Side-chain replacements in a nanobody directed at a Cro/C1-type helix-turn-helix domain

A tyrosine on a helix, offering both an aromatic face and a hydroxyl group, marks the site on the target, a Cro/C1-type helix-turn-helix domain from Eubacteriales. All structures and effects described here come from computational prediction, and none is measured.

Target sequence: MRYRLKEARLKRQLTQQEVATYIGISQRNYCDIERNKSNPSWTVAQRLENFFGVPASELLAEGEEEPV

Starting nanobody (VHH) sequence: EVQLVESGGGLVQPGGSLTLSCAASGSISNADVMAWYRQAPGKKRELVAGIISDGTANYMDSVKGRFTISRDNAKNSVYLQMNSLRAEDTAVYYCTAIYIDRRLRSMTYYWGQGTLVTVSS

Here is the predicted structure of the unmutated complex.
Amino acid sequence: MRYRLKEARLKRQLTQQEVATYIGISQRNYCDIERNKSNPSWTVAQRLENFFGVPASELLAEGEEEPV
Amino acid sequence: EVQLVESGGGLVQPGGSLTLSCAASGSISNADVMAWYRQAPGKKRELVAGIISDGTANYMDSVKGRFTISRDNAKNSVYLQMNSLRAEDTAVYYCTAIYIDRRLRSMTYYWGQGTLVTVSS
Repeated sequence: MRYRLKEARLKRQLTQQEVATYIGISQRNYCDIERNKSNPSWTVAQRLENFFGVPASELLAEGEEEPV
Repeated sequence: EVQLVESGGGLVQPGGSLTLSCAASGSISNADVMAWYRQAPGKKRELVAGIISDGTANYMDSVKGRFTISRDNAKNSVYLQMNSLRAEDTAVYYCTAIYIDRRLRSMTYYWGQGTLVTVSS
């Protein structure tokens, strides 16, 4: 789970579908990226950084996860 | 200030088609995202379709293959072609234009007033 990406989305009160739509990728692709089941392309990583205003390296970091 | 005006709503039979239009009034640059939302009575507003500035479109699952979103950047307009309409598509449809300010790390939404689509036999 990419916790920082999930947290950035939830702070804006957006669904996965909304983020996917706003950055121009499928909802399935976004869901897999957020769950750390796939890595975004360079282009998609830049779209995420531009959308959230947070460095992609931070958003996509695999690290500390809080229990669900 | 930007105002969005929807048109094209109405009453249609199941299986029918409608085209929704949304035009921006005022002087604006192209929005980063243009989208259609809908809200049926007693239900939450939901994203139907969106299109980014390069023309990449996304749809909710229930409308894929039936609805097509498009935009005309020269006219600051977005369109939703709705085919094979079903009763569950009945809702007020809202156009939105979304501007992303990367410097301020913020988003500005402009919303239309809505256009009613009723699908009834």

Numbering is sequential along each chain and follows no antibody scheme. Target residues are labelled as such, and all others belong to the binder. In the starting model, V33 of CDR1 and I98 and M107 of CDR3 surround the tyrosine, target Y22, while framework Y37 hydrogen-bonds to it and to target E18. CDR2 lies along target G24, with D54 forming a salt bridge to target R47. Each variant is built on and compared with the reference, the best design up to that point.

1. V33Y+I52E replaces the CDR1 valine resting on target Y22 and the CDR2 isoleucine resting on target G24. According to the model, the pair likely diminishes binding, and the starting design remains the reference. The variant cannot be placed reliably on the target. Crowding by the new ring and a charge at a nonpolar contact are both plausible causes, but they cannot be separated.

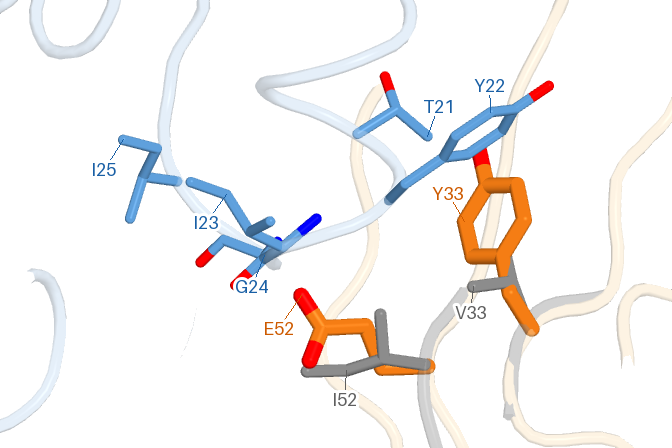
V33Y+I52E is laid onto the earlier pose near target Y22 and G24, with old side chains gray, new ones orange and target residues blue. The close-ups each come from a single predicted structure, whose polar contacts are dashed; the text follows the consensus of the predictions, so the two can differ.

2. Y109R replaces a CDR3 tyrosine that only grazes target L14 and Y22. Predicted binding rises, and the variant becomes the reference. R109 lies against target Y22 and hydrogen-bonds to it, while I52 gains contact with target I23. The long, flexible arginine probably brings a hydrogen-bond donor to a spot that the rigid ring reaches poorly.

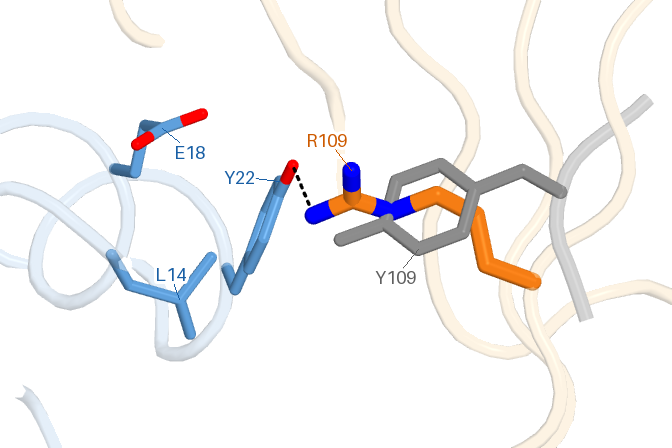
Y109R is shown with target L14, E18 and Y22.

3. I52K puts lysine where isoleucine meets target Y22, I23 and G24. The variant is predicted to bind the target far worse, and no dependable pose emerges. A charged amine may be costly to bury against this stretch, particularly with the positive target R47 nearby.

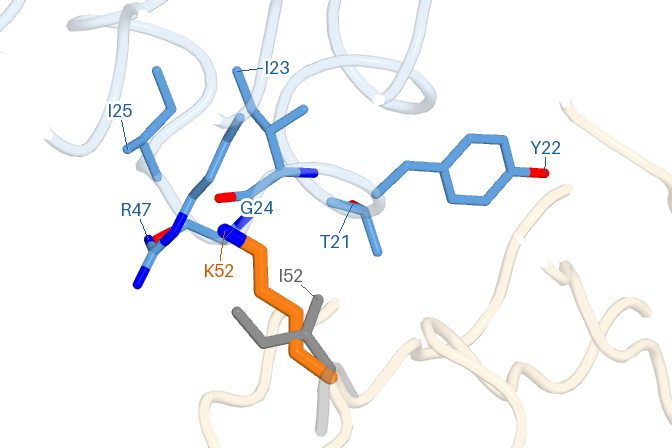
I52K is laid onto the earlier pose beside target Y22, I23, G24 and R47.

4. N58A shortens a CDR2 asparagine that touches target T21 and hydrogen-bonds to the backbone of target I25. In terms of predicted binding, this is a step backward from the reference. The new placement is uncertain, but a methyl group has neither the reach nor the polarity of the amide, which may account for the loss.

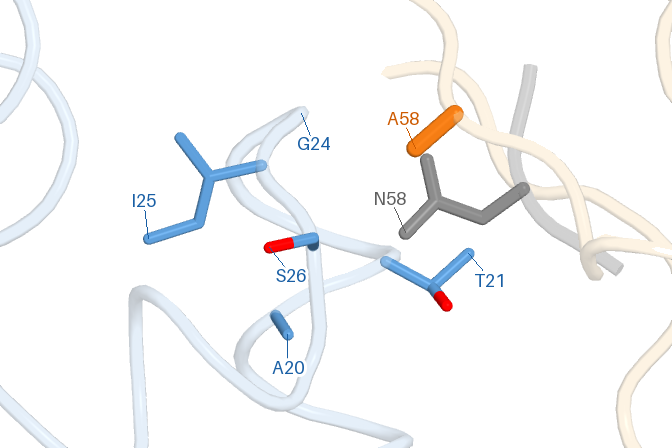
N58A is shown with target T21, G24 and I25.

5. V33I+I98E changes two aliphatic residues that lie against target Y22. The model indicates that the pair likely diminishes binding greatly, and it settles on no clear arrangement. A carboxylate in the nonpolar surroundings of the ring is a reasonable suspect, although the extra bulk at position 33 could also contribute.

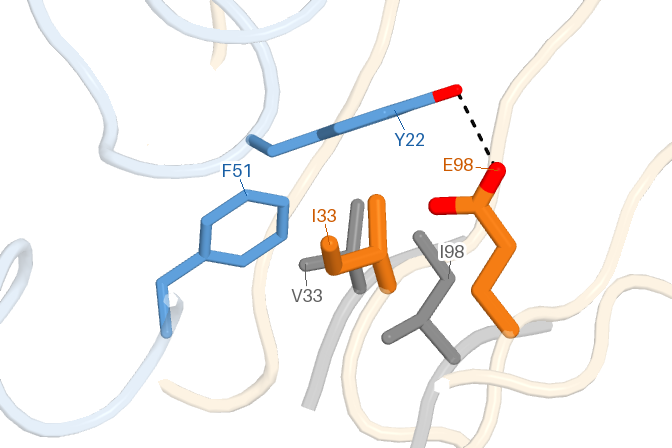
V33I+I98E is shown with target Y22 and F51.

6. I52Q brings a neutral amide to the isoleucine's contact with target Y22, I23 and G24. Computed binding drops, and the new contacts cannot be assigned with confidence. Since no charge is introduced, the result suggests that nonpolar packing itself matters here in the reference's pose.

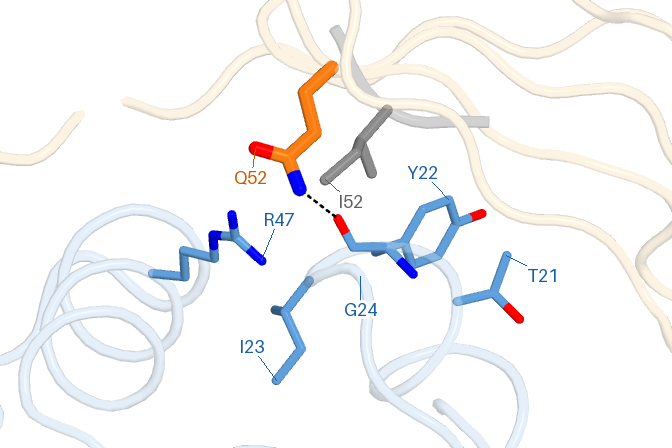
I52Q is shown with target Y22, I23, G24 and R47.

7. I98W enlarges the CDR3 isoleucine adjoining target Y22. The variant is predicted to bind the target better and becomes the reference, retaining Y109R. W98 reaches target L14, and the binder shifts: V33 gains target F51, and A35 and framework L47 gain target Y22, while L47 leaves target Q17 and I52 leaves target I23 and G24. The benefit may come from covering the leucine, from closer packing around the aromatic rings, or from both.

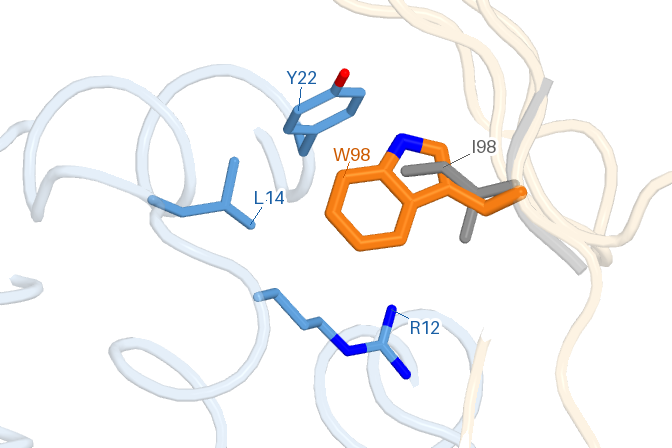
I98W is shown near target R12, L14 and Y22, with the old binder laid onto the new pose.

8. T96I replaces a CDR3 threonine in marginal contact with target Y22. For modelled binding, this is a setback relative to the reference. I96 remains just as marginal, so the contacts do not explain the result.

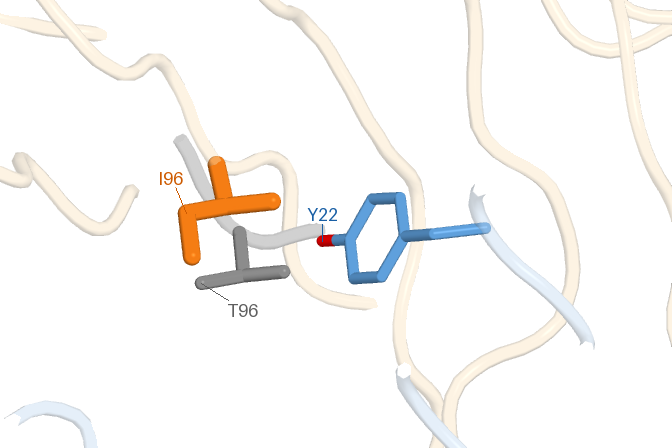
T96I is shown with target Y22.

9. M107R replaces the CDR3 methionine, which now lies along target R12. From what the model says, it likely has no appreciable effect on binding, and it is not retained. R107 meets target F51 and F52 and hydrogen-bonds to the backbone of the former, but sits near the like charge of target R12. The pose also shifts, undoing the contact changes at V33, A35, L47 and I52 seen in variant 7. These gains and costs may cancel.

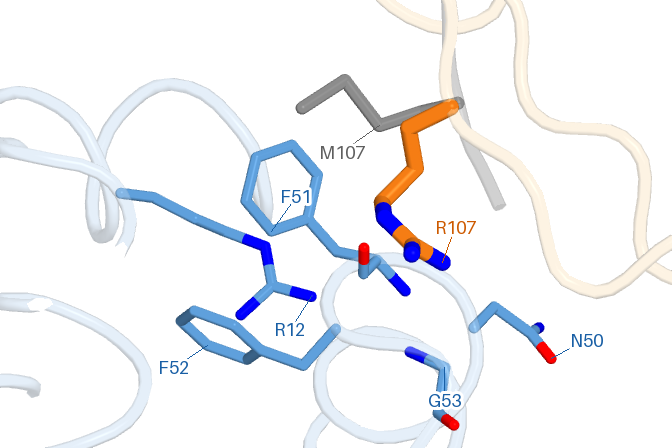
M107R is shown near target R12, F51 and F52, with the old binder laid onto the new pose.

10. V33W places an indole where valine touches target Y22 and F51. Predicted binding drops sharply, with no trustworthy placement of the binder. The space beside these two rings probably accommodates only a compact side chain, consistent with variants 1 and 5, which also enlarge this residue.

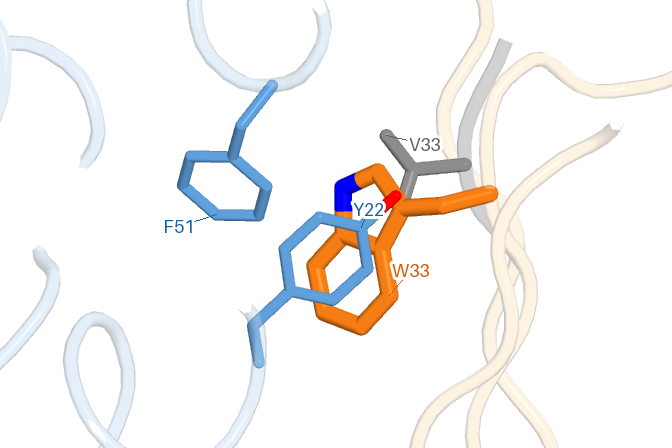
V33W is shown with target Y22 and F51.

11. R109E reverses the charge of an arginine that, in this reference, only brushes target R12, L14 and Y22. The variant is expected to bind the target far worse. E109 holds no stable contact, and A35 and N58 lose interactions with target Y22, although I52, D54 and T56 gain contacts elsewhere. Repulsion from target E18 is conceivable, but the contacts do not establish it.

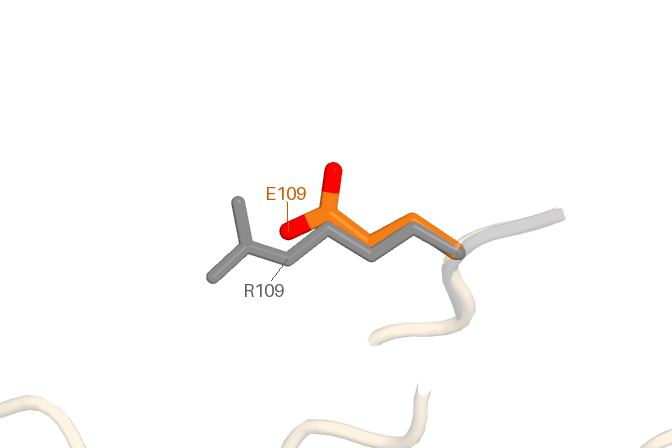
R109E is shown with the old binder laid onto the new pose and no target residue near enough to draw.

12. T56Q lengthens a CDR2 threonine that leans on target R47. In terms of computed binding, it is neither a gain nor a loss, and the reference keeps threonine. Q56 preserves the contact and adds a hydrogen bond to the arginine, whose value may be offset by desolvating and ordering a longer side chain.

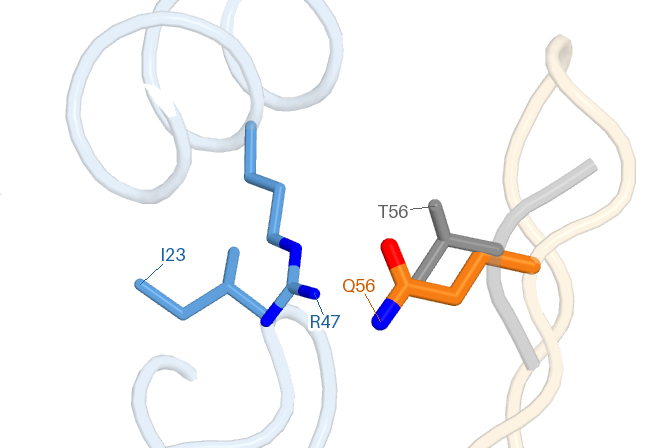
T56Q is shown with target I23 and R47.

13. R102Y replaces a CDR3 arginine lying against target G53. The model suggests that this likely diminishes binding. Y102 sits against target N50 instead, and N58 gains contact with target T21. Losing a positive charge in the neighborhood of target E49 is a possible cause.

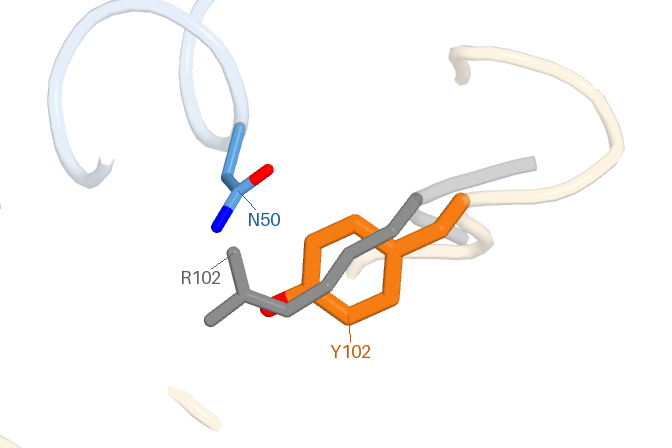
R102Y is shown near target N50, with the old binder laid onto the new pose.

14. N58I replaces the asparagine that now touches target G24 and hydrogen-bonds to the backbone of target Y22. Modelled binding falls steeply. I58 rests against the tyrosine without that bond, while V33 loses target F51 and L47 loses target E18. Together with N58A, this suggests that nonpolar contact cannot stand in for an amide that engages the target backbone.

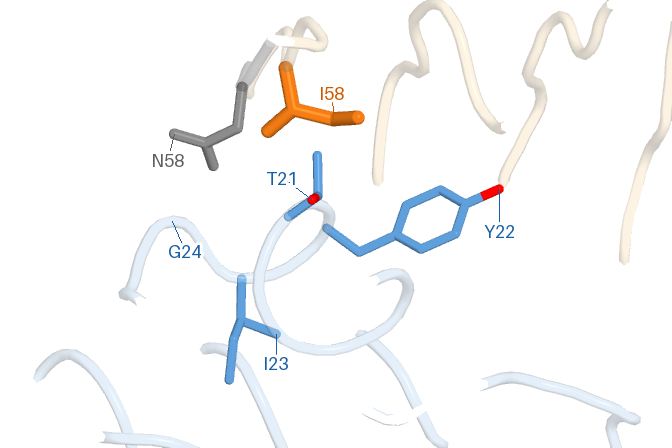
N58I is shown with target T21, Y22, I23 and G24.

15. I52Q recurs in a reference whose isoleucine contacts target Y22, R47 and F51. The variant is predicted to bind the target about as well and is not carried forward. Q52 makes only glancing contact with target Y22 and N50. The contrast with variant 6 suggests that the interface depends less on this position in the pose adopted with W98.

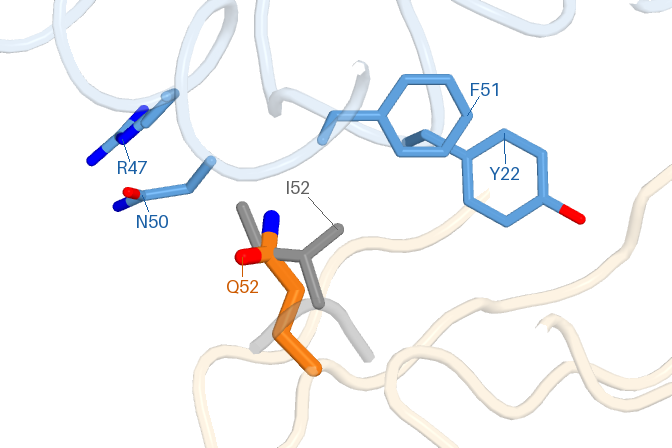
I52Q is shown with target Y22, R47, N50 and F51.

16. R105V+M107E replaces a CDR3 arginine salt-bridged to target E58 and the methionine beside target R12. For predicted binding, this is a large step backward, and the geometry of the complex is unresolved. Valine cannot keep the salt bridge, and glutamate may suit the nearby aromatic surface poorly, but neither effect is isolated.

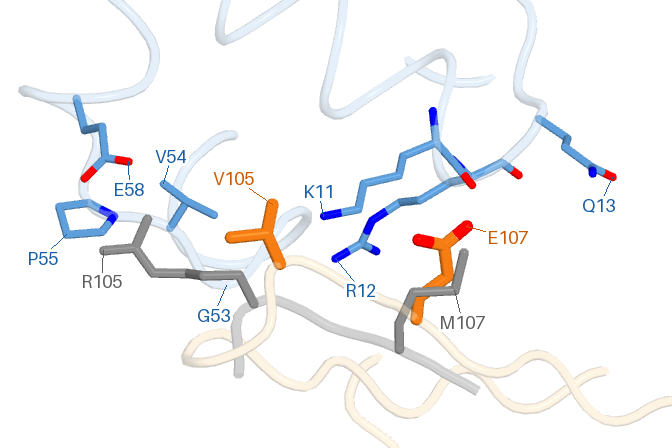
R105V+M107E is laid onto the earlier pose near target R12, G53 and E58.

17. W98I+M107W restores isoleucine where tryptophan touches target L14 and introduces tryptophan where methionine touches target R12. By the model's account, the pair likely enhances binding greatly, and it becomes the reference. W107 lies against target R12, L14, F51 and F52 and hydrogen-bonds to the backbone of target F51, whereas I98 only skims target Y22 and F51. D54 gains a salt bridge and T56 a hydrogen bond to target R47, and I100 meets target F51. The design differs from variant 2, an earlier reference, only by M107W, so that replacement is favorable with isoleucine at 98. The indole probably suits the patch by combining broad nonpolar contact with a hydrogen-bond donor.

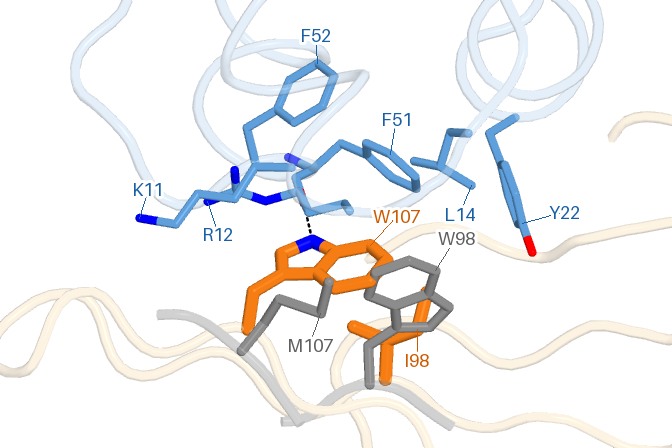
W98I+M107W is shown with target R12, L14, Y22, F51 and F52.

18. T56Q+R105K replaces the threonine hydrogen-bonded to target R47 and the arginine paired with target E58. Predicted binding drops. Q56 maintains the threonine's interactions, but K105 finds no lasting partner. The lost salt bridge is the likelier cause, although T56Q has been tested alone only in an earlier reference.

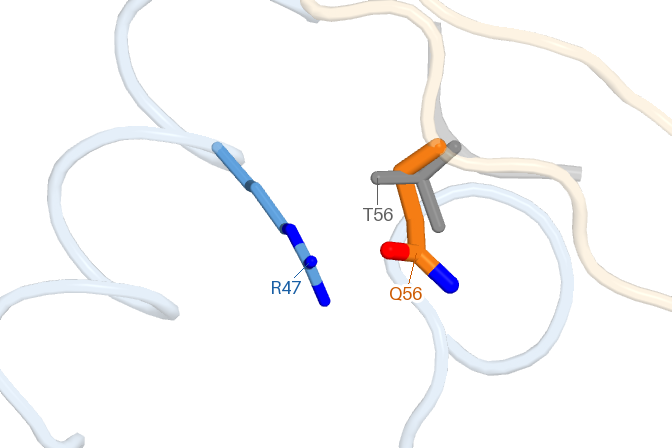
T56Q is shown with target R47.

19. T56V+R102Y replaces the same threonine and an arginine that now forms a salt bridge with target E49, hydrogen-bonds to its backbone and to target N50, and touches target G53. The variant is computed to bind the target far worse. V56 merely rests against target G24, and Y102 against target N50. The binder shifts toward target Q17, T21 and G24, giving up contacts with target Y22 and F51. The loss of polar anchoring probably permits this movement, though each replacement's share is unknown.

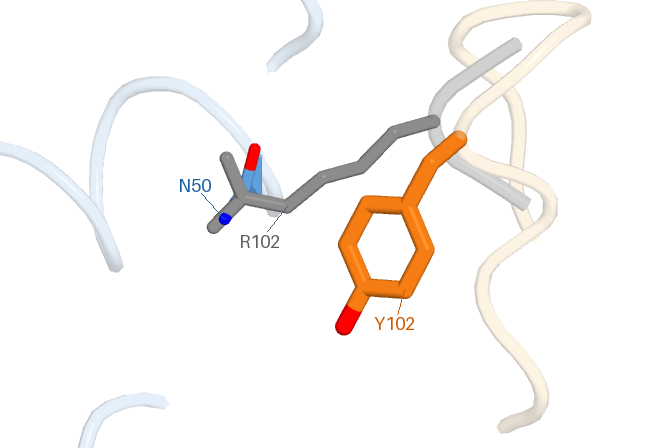
R102Y is shown beside target N50, with the old binder laid onto the new pose.

The best design overall is variant 17, which carries M107W+Y109R relative to the starting nanobody. It is predicted to bind far better than the start, and its interface is modelled with confidence.

Final sequence: EVQLVESGGGLVQPGGSLTLSCAASGSISNADVMAWYRQAPGKKRELVAGIISDGTANYMDSVKGRFTISRDNAKNSVYLQMNSLRAEDTAVYYCTAIYIDRRLRSWTRYWGQGTLVTVSS

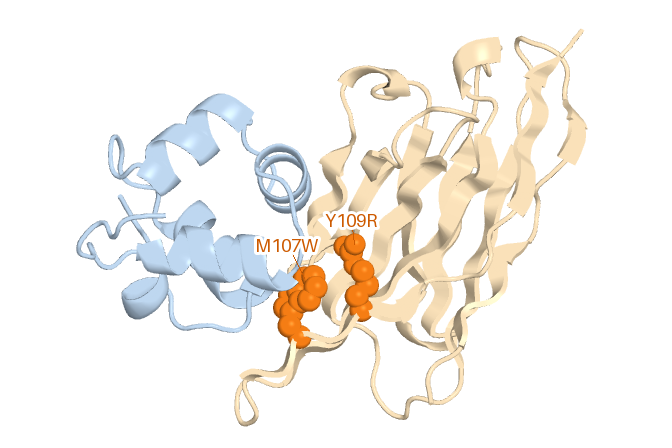
The final complex is shown with the target pale blue, the binder pale orange and side chains differing from the start as orange spheres.

The predictions favor a binder that encloses target Y22 and covers the adjacent nonpolar patch of target L14, F51 and F52. Compact V33 and A35 and aliphatic L47 and I52 surround the tyrosine, while Y37 and R109 supply hydrogen bonds to it. The patch is best served by tryptophan at 107, with isoleucines at 98 and 100. Around this core, the favored residues are polar: asparagine at 58 for the target backbone, aspartate at 54 and a hydrogen-bonding side chain at 56 for target R47, and arginines at 102 and 105 for target E49 and E58, respectively.

The predictions disfavor bulk at 33, lysine at 52, nonpolar residues at 58, isoleucine at 96, tyrosine at 102 and a negative charge at 109. Glutamate at 52, 98 or 107 and the loss of arginine at 105 also appear unfavorable, although that evidence comes only from paired replacements. Glutamine at 52 is tolerated in one pose but not in another, so the predictions make isoleucine the safer choice there.